# Reading the interface between a minibinder and ribosomal protein bL9

The target, large ribosomal subunit protein bL9 from Acidobacteriota: MEVILKQEIRKLGGKGDVVRVANGYARNFLFPKQMALPATAANKKQIEEMRAAADREAARLRGDAAKLAEQLQALTIEITARAGDSDQLFGSVTSRDIAAELETKGYTIDRHKIVLDKPIRMVGEHAVSVHLHRDVNVPLTVNVLAEGREGEEPQEAAAEEGEAVESAAETAEEPPQEETSAPSDAAEAKAE

The starting design, a 64-residue minibinder: SLLYYFYRVIEYAGPDNPAGQDLALLYRSLIDILENEDPDDEENRKTIEIIIDLMFDAVRRILQ

Predicted starting complex, target first:
């Protein structure tokens, strides 16, 4: 029979999808658990109306995010922090600090939408990704300035720390890390 | 024999285990298809495969 899914069901489809399944599955599992509806003409029409409304809202939210992304892409924010002799910060610049500076510029952005793999610890320009929407990501330019050197352009290439190339890559020598996966299969082994 | 195994796991889980409840409903679904529907129909075969996968997932949750 055809059924309309009320939720995502693994290997079957997503919410609002019309799929064909065996009658016994629908009758004994999907309908009792309220995971699906019979695909009647009335139910199909209702789901299409709900889907159309959801699509309009999603398009509106994406449009709003895209407009904000254009504004942020043109923006460079500046954060002043204490730094040592080698342009290395005494502390760090975090997503919280970036969100706070954006707010002073009139942009209220949740700090959790700011993707920062590691806190910024160096003076200079940094590109930080902002996830405004599922399909809308924008680079934000963050220029970190050293406190007490505000008139100076810290675009010095030494921020690369090119010679920081150390043997860290061969940390592999404690590879006895963990063979991760073994335990997850044991649960299904009792087929007999 | 596989059906007997699932039946034993349902009894082990008891009536209050959510994974056991799912397994019991899936078990009934499988029996209903095998008895009352054409198991050689393509859509029924695909549904049976999905049910069996879900039953093993439920077993895994019960036996953890």
């Amino acid at each position: 029979m055809e059924v309309i899914l009320k939720q995502e069901i693994r290997k079957l489809g997503g919410k609002g999808d019309v799929v064909r399944v065996a009658n016994g599955y629908a009758r004994n599992f999907l309908f009792p658990k309220q995971m699906a509806l019979p695909a009647t003409a009335a139910n199909k029409k209702q789901i299409e109306e709900m889907r159309a409304a959801a699509d309009r809202e999603a398009a509106r939210l994406r449009g709003d995010a895209a407009k904000l992304a254009e504004q942020l892409q043109a923006l460079t924010i500046e954060i002043t922090a204490r730094a040592g002799d080698s342009d290395q910060l005494f502390g760090s610049v975090t997503s919280r600090d970036i969100a706070a500076e954006l707010e002073t510029k009139g942009y209220t952005i949740d700090r959790h939408k700011i993707v920062l793999d590691k806190p910024i610890r160096m003076v200079g320009e940094h590109a930080v990704s902002v996830h405004l929407h599922r399909d809308v990501n924008v680079p934000l330019t963050v220029n970190v300035l050293a406190e007490g050197r505000e008139g100076e352009e810290p675009q010095e290439a030494a921020a690369e720390e090119g010679e920081a190339v150390e043997s860290a890559a061969e940390t592999a020598e404690e590879p006895p890390q963990e063979e991760t996966s073994a335990p997850s299969d044991a649960a299904e082994a009792k087929a007999e | 024999s596989l059906l007997y195994y699932f039946y034993r796991v349902i009894e082990y889980a008891g009536p209050d285990n959510p994974a056991g409840q799912d397994l019991a409903l899936l078990y009934r679904s499988l029996i209903d298809i095998l008895e009352n529907e054409d198991p050689d129909d393509e859509e029924n075969r695909k549904t049976i495969e999905i049910i069996i996968d879900l039953m093993f997932d439920a077993v895994r949750r019960i036996l953890q």

The site on the target comprises a loop (Ile9 to Leu12), a short strand (Arg20 and Val21), Ala22, and a helical stretch from Asn23 to Lys33. The binder meets it with its second and third helices and the loop between them. All structures here are predictions, and every effect comes from comparing modelled interfaces, not from measurement.

## D57Q

What happens if Asp57, in the binder's third helix, loses its charge?

Result: The mutation is predicted to be harmless. Neither Asp nor Gln holds a steady contact with the target here. The starting design remains the running best.

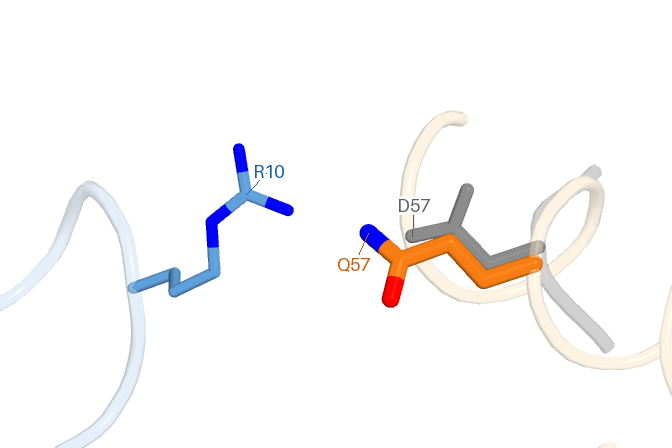
D57Q near the target's Arg10, with the old side chain in gray, the new one in orange and target residues in blue. Only one of the repeated predictions is pictured each time, with dashes for its possible hydrogen bonds; the text follows the consensus of the predictions, so the two can differ.

## E37R/L54F

How does the binder fare with Arg in its loop and Phe in helix 3?

Result: Predicted affinity falls sharply, and the mutant cannot be placed reliably. Glu37 had rested against the target's Ala22 and Asn23 and hydrogen-bonded to the backbone of Asn23 and Gly24, while Leu54 only grazed Tyr25. Arg is a poor partner for backbone NH groups, but the bulkier Phe could also be responsible.

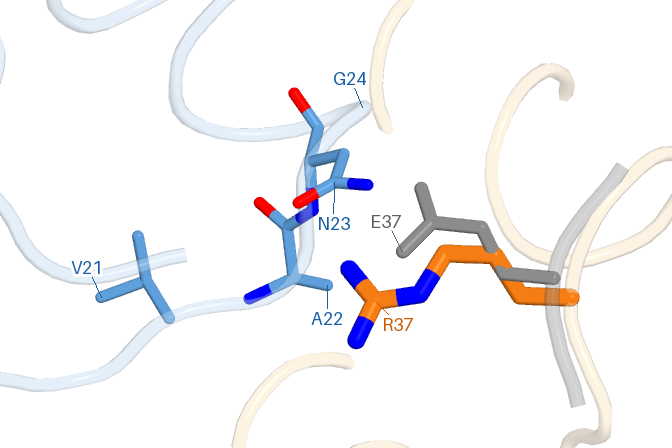
E37R overlaid on the earlier pose, beside target residues Val21 to Gly24.

## I51R

Can Arg stand in for Ile51 in helix 3?

Result: It is predicted to be very harmful, leaving no trustworthy pose. Ile51 lies against the target's Tyr25, and a long, charged side chain probably fits badly into that hydrophobic contact.

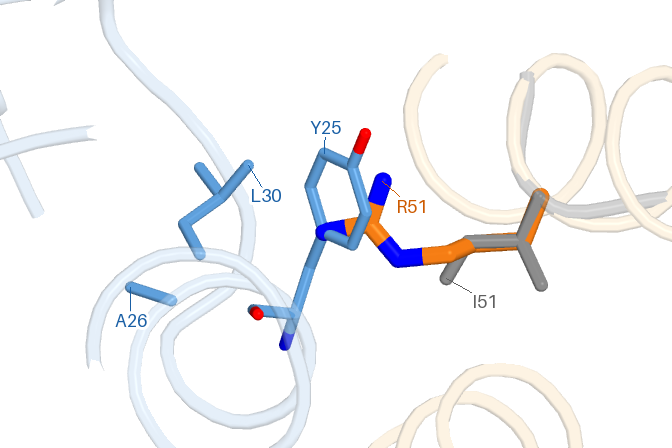
I51R overlaid on the earlier pose, with the target's Tyr25, Ala26 and Leu30.

## L26I/I51V

What about two conservative hydrophobic swaps, in helices 2 and 3?

Result: The modelled interaction gets weaker. Ile26 still meets the target's Phe29, Val51 still meets Tyr25, and the binder's Ser29 gains contact with Tyr25. Altered shape may loosen the fit, though the contacts do not explain the loss.

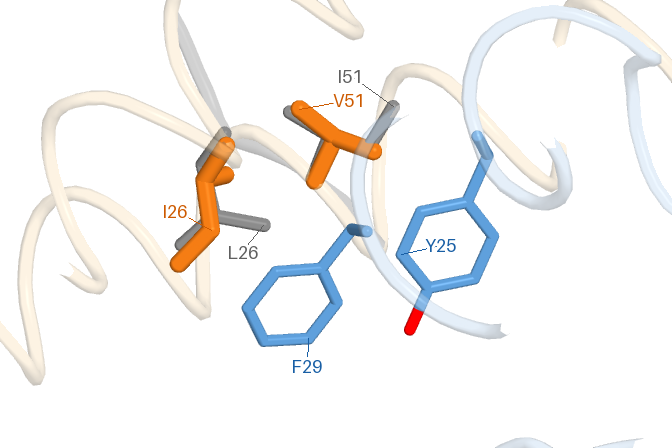
L26I/I51V with the target's Tyr25 and Phe29.

## L2I/E37D

Suppose Leu2 in helix 1 becomes Ile and Glu37 shortens to Asp?

Result: The pair is expected to reduce affinity greatly, and the pose becomes uncertain. Leu2 had no steady target contact, so suspicion falls on Asp37, which keeps the charge but may not reach the target's backbone.

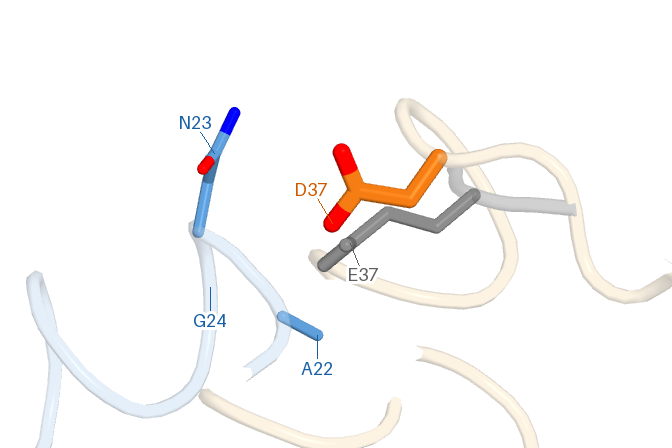
E37D beside the target's Ala22, Asn23 and Gly24.

## L2V/L25A

What follows from shrinking leucines in helices 1 and 2?

Result: Predicted affinity falls. Position 2 stays off the interface. Leu25 spanned the target's Phe29 and Lys33, whereas Ala reaches only Phe29, so lost hydrophobic coverage is the likelier cause.

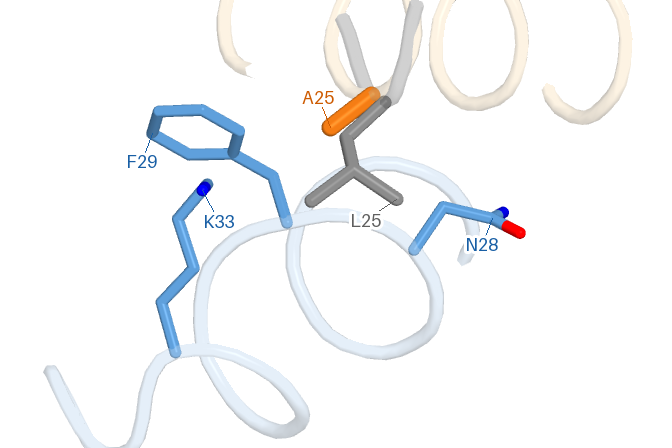
L25A with the target's Asn28, Phe29 and Lys33.

## L25M/E43D

How about Met at position 25, together with a shorter acid in helix 3?

Result: The modelled interaction gets stronger, and this mutant becomes the running best. Met25 keeps the target's Phe29 and Lys33 and adds Pro32, while Asp43 preserves the salt bridge to Arg20. The longer, flexible Met plausibly covers more of the target helix, although the two mutations are not tested separately.

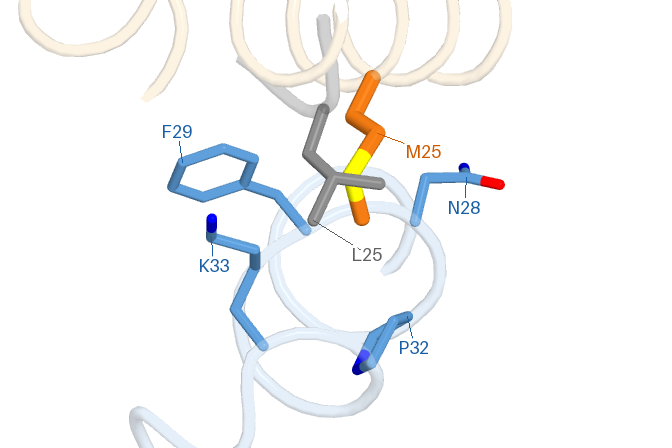
L25M with the target's Asn28, Phe29, Pro32 and Lys33.

## D53E

Does lengthening Asp53 in helix 3 matter?

Result: Predicted affinity is essentially unchanged. Asp53 forms a salt bridge with the target's Lys11, and Glu pairs with both Lys11 and Arg10. Extra bridges between flexible surface side chains may be worth little. Asp53 stays.

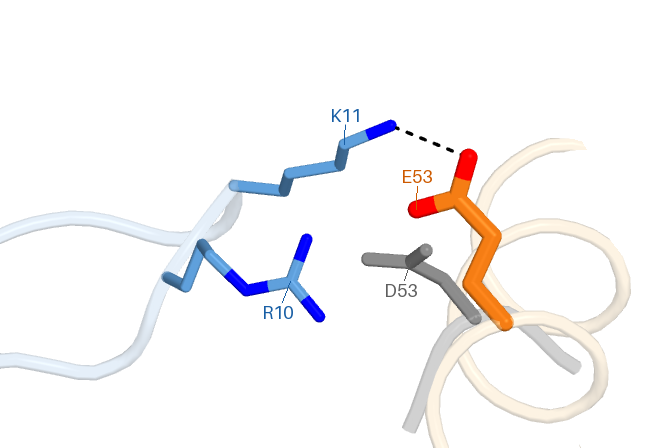
D53E with the target's Arg10 and Lys11.

## E37V

What if Val replaces Glu37?

Result: This is predicted to be severely harmful, with no dependable placement on the target. Val's side chain cannot accept the hydrogen bonds from Asn23 and Gly24, and presumably nothing compensates. Here the loss belongs to position 37 alone.

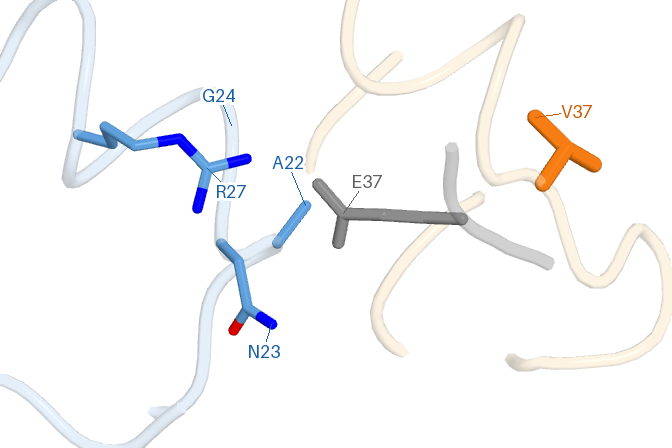
E37V overlaid on the earlier pose, with the target's Ala22, Asn23, Gly24 and Arg27.

## I33L/D53A

What comes of Leu at position 33 in helix 2, paired with Ala at 53?

Result: The modelled interaction gets much weaker, and its geometry is unreliable. Ile33 had nestled against the target's Ala22 and Gly24, where the near-bare backbone may demand a particular shape. Ala53 also removes the charge that paired with Lys11, so either mutation could be responsible.

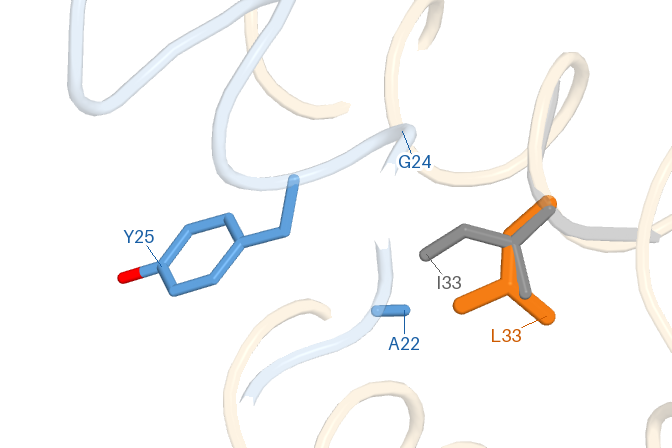
I33L overlaid on the earlier pose, with the target's Ala22, Gly24 and Tyr25.

## E37Q

How does Gln, the neutral counterpart of Glu, do at position 37?

Result: Predicted affinity falls. Gln keeps the same contacts, including the backbone hydrogen bonds to the target's Asn23 and Gly24. These residues begin a helix, where exposed NH groups generally prefer a negative partner, so the neutral amide probably makes weaker bonds.

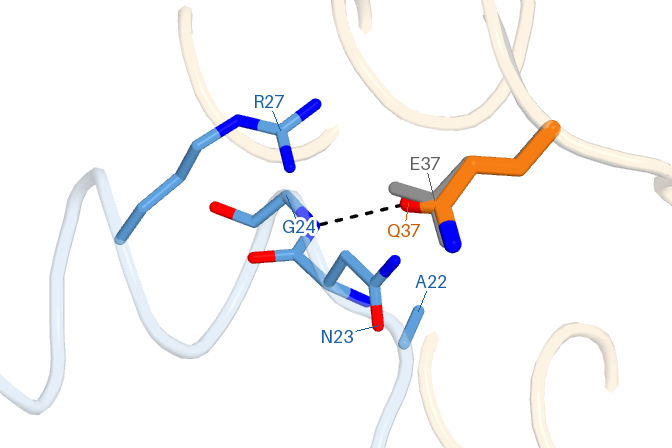
E37Q with the target's Ala22, Asn23, Gly24 and Arg27.

## L54Q

What does a polar side chain do in place of Leu54?

Result: The mutation is expected to enhance affinity, and it joins L25M/E43D in the running best. Leu only brushed the target's Tyr25, whereas Gln lies against it and forms a hydrogen bond. Tyrosine offers a hydroxyl as well as a ring, and Gln appears to suit both.

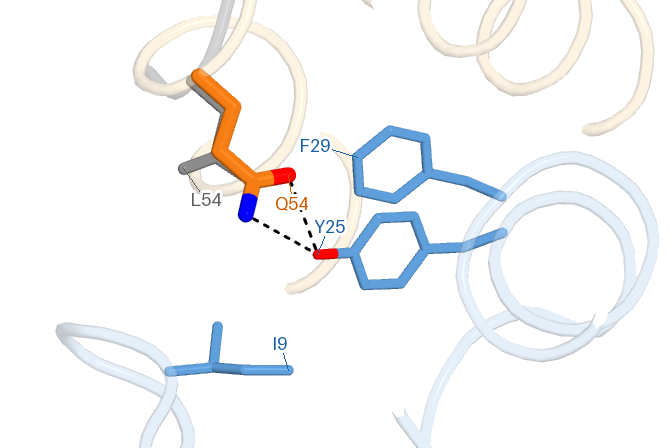
L54Q with the target's Ile9, Tyr25 and Phe29.

## M25I/R28Q

What if helix 2 carries Ile at 25 and Gln at 28?

Result: Predicted affinity drops steeply. Ile25 keeps the target's Phe29 but loses Pro32 and Lys33, and Gln28 hardly reaches Asn28, which Arg had leaned on. The binder's Asp32 also loses its salt bridge to Arg27. Both new side chains are shorter, and both may contribute.

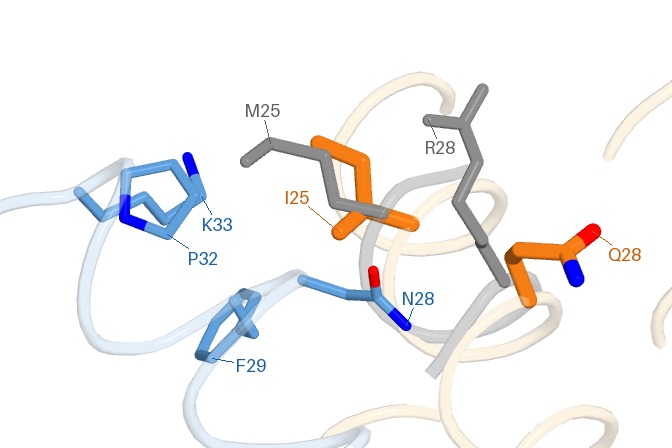
M25I/R28Q with the target's Asn28, Phe29, Pro32 and Lys33.

## E37T/I50M

How do Thr in the loop and Met in helix 3 work together?

Result: They are predicted to be very harmful, and no convincing pose emerges. Thr is short and uncharged, probably a poor substitute for Glu at the target's backbone. Met may also disturb the contacts Ile50 made with Lys11 and Leu12.

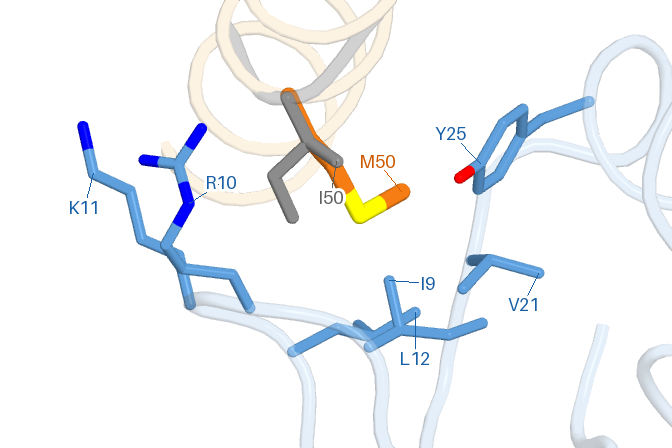
I50M overlaid on the earlier pose, with the target's Ile9 to Leu12, Val21 and Tyr25.

## L26I/S29N

What happens with Ile at 26 and Asn at 29, a turn apart in helix 2?

Result: The modelled interaction gets far weaker, with the binder's position left in doubt. Ser29 sat just within reach of the target's Gly24, Tyr25, Asn28 and Phe29, so Asn may be too large for that space. Replacing Leu26 beside Phe29 could also contribute.

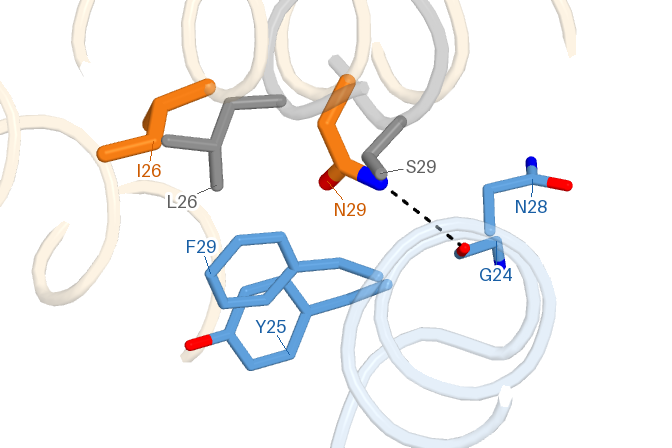
L26I/S29N with the target's Gly24, Tyr25, Asn28 and Phe29.

## E37P

And Pro at position 37?

Result: It is predicted to be harmless. Pro makes no steady target contact, but the binder's neighboring Asp38 now touches Ala22 and Asn23 and hydrogen-bonds to the Asn23 backbone. Pro seems to reshape the loop so that another acid takes over. The running best keeps Glu37.

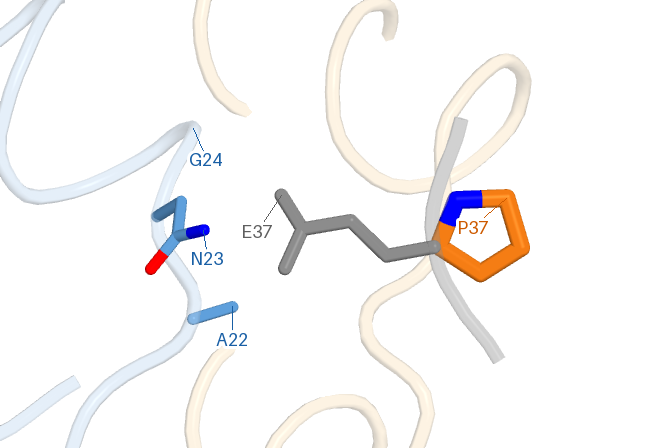
E37P beside the target's Ala22, Asn23 and Gly24.

## L26I/D32N

What if Ile26 is combined with a neutral Asn32 in helix 2?

Result: A large fall in affinity is predicted. Asn32 stays against the target's Gly24 but loses the salt bridge to Arg27 and the hydrogen bond to Asn28. Ile26 retains Phe29, and new contacts from the binder's Ser29 to Gly24 and Tyr25 do not compensate. The lost charge is the likelier cause, though it is not isolated.

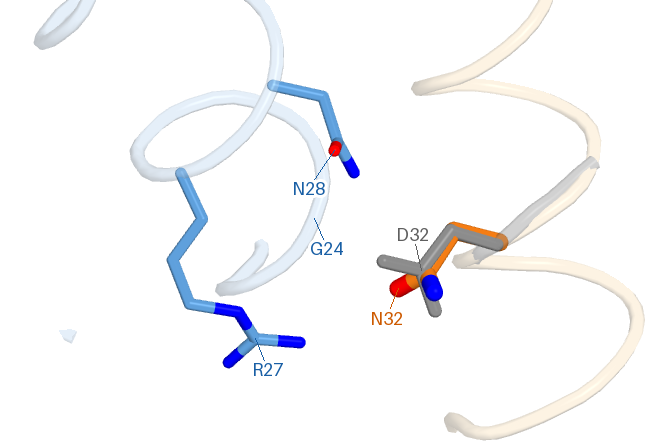
D32N with the target's Gly24, Arg27 and Asn28.

## K46F

Does an aromatic ring in place of Lys46, in helix 3, change anything?

Result: Predicted affinity holds about level. Lys skimmed the target's Lys11, and Phe only skims Lys11 and Leu12, while the binder's Ile50 trades Leu12 for Tyr25. The ring seems too peripheral to help, and Lys46 stays.

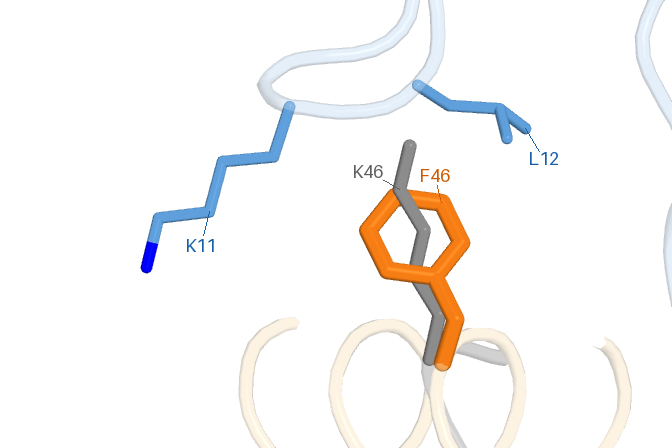
K46F with the target's Lys11 and Leu12.

## What this target wants

The best design overall carries L25M/E43D/L54Q: SLLYYFYRVIEYAGPDNPAGQDLAMLYRSLIDILENEDPDDEDNRKTIEIIIDQMFDAVRRILQ

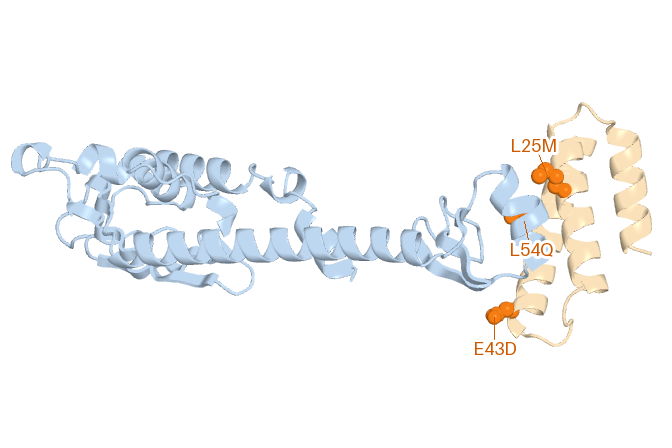
The final complex, with the target pale blue, the binder pale orange and the side chains that differ from the start as orange spheres.

Its modelled interaction is much stronger than the starting design's, and its pose is predicted with confidence.

The predictions favor hydrophobic side chains along the target helix: a long Met25 across Phe29, Pro32 and Lys33, Leu26 on Phe29, Ile33 over Ala22 and Gly24, and Ile51 on Tyr25. Gln54 adds a hydrogen bond to that tyrosine, while the binder's Thr47 bonds to the Ala22 backbone and Ile50 meets Lys11 and Leu12.

They also favor an acid at the start of the target helix, supplied by Glu37 or, beside Pro37, by Asp38. Other acids face the target's basic residues: Asp32 with Arg27, Asp22 with Lys33, Asp43 with Arg20, and, in the final model, Asp53 and Asp57 with Arg10. Positions 46 and 57, and the length of the acid at 53, appear more forgiving.

The predictions argue against Arg at 51 and against Val or Gln at 37. Less certainly, because these mutations come in pairs, they discourage shortening residue 25, neutralizing Asp32, enlarging Ser29 or reshaping the hydrophobic side chains at 26 and 33.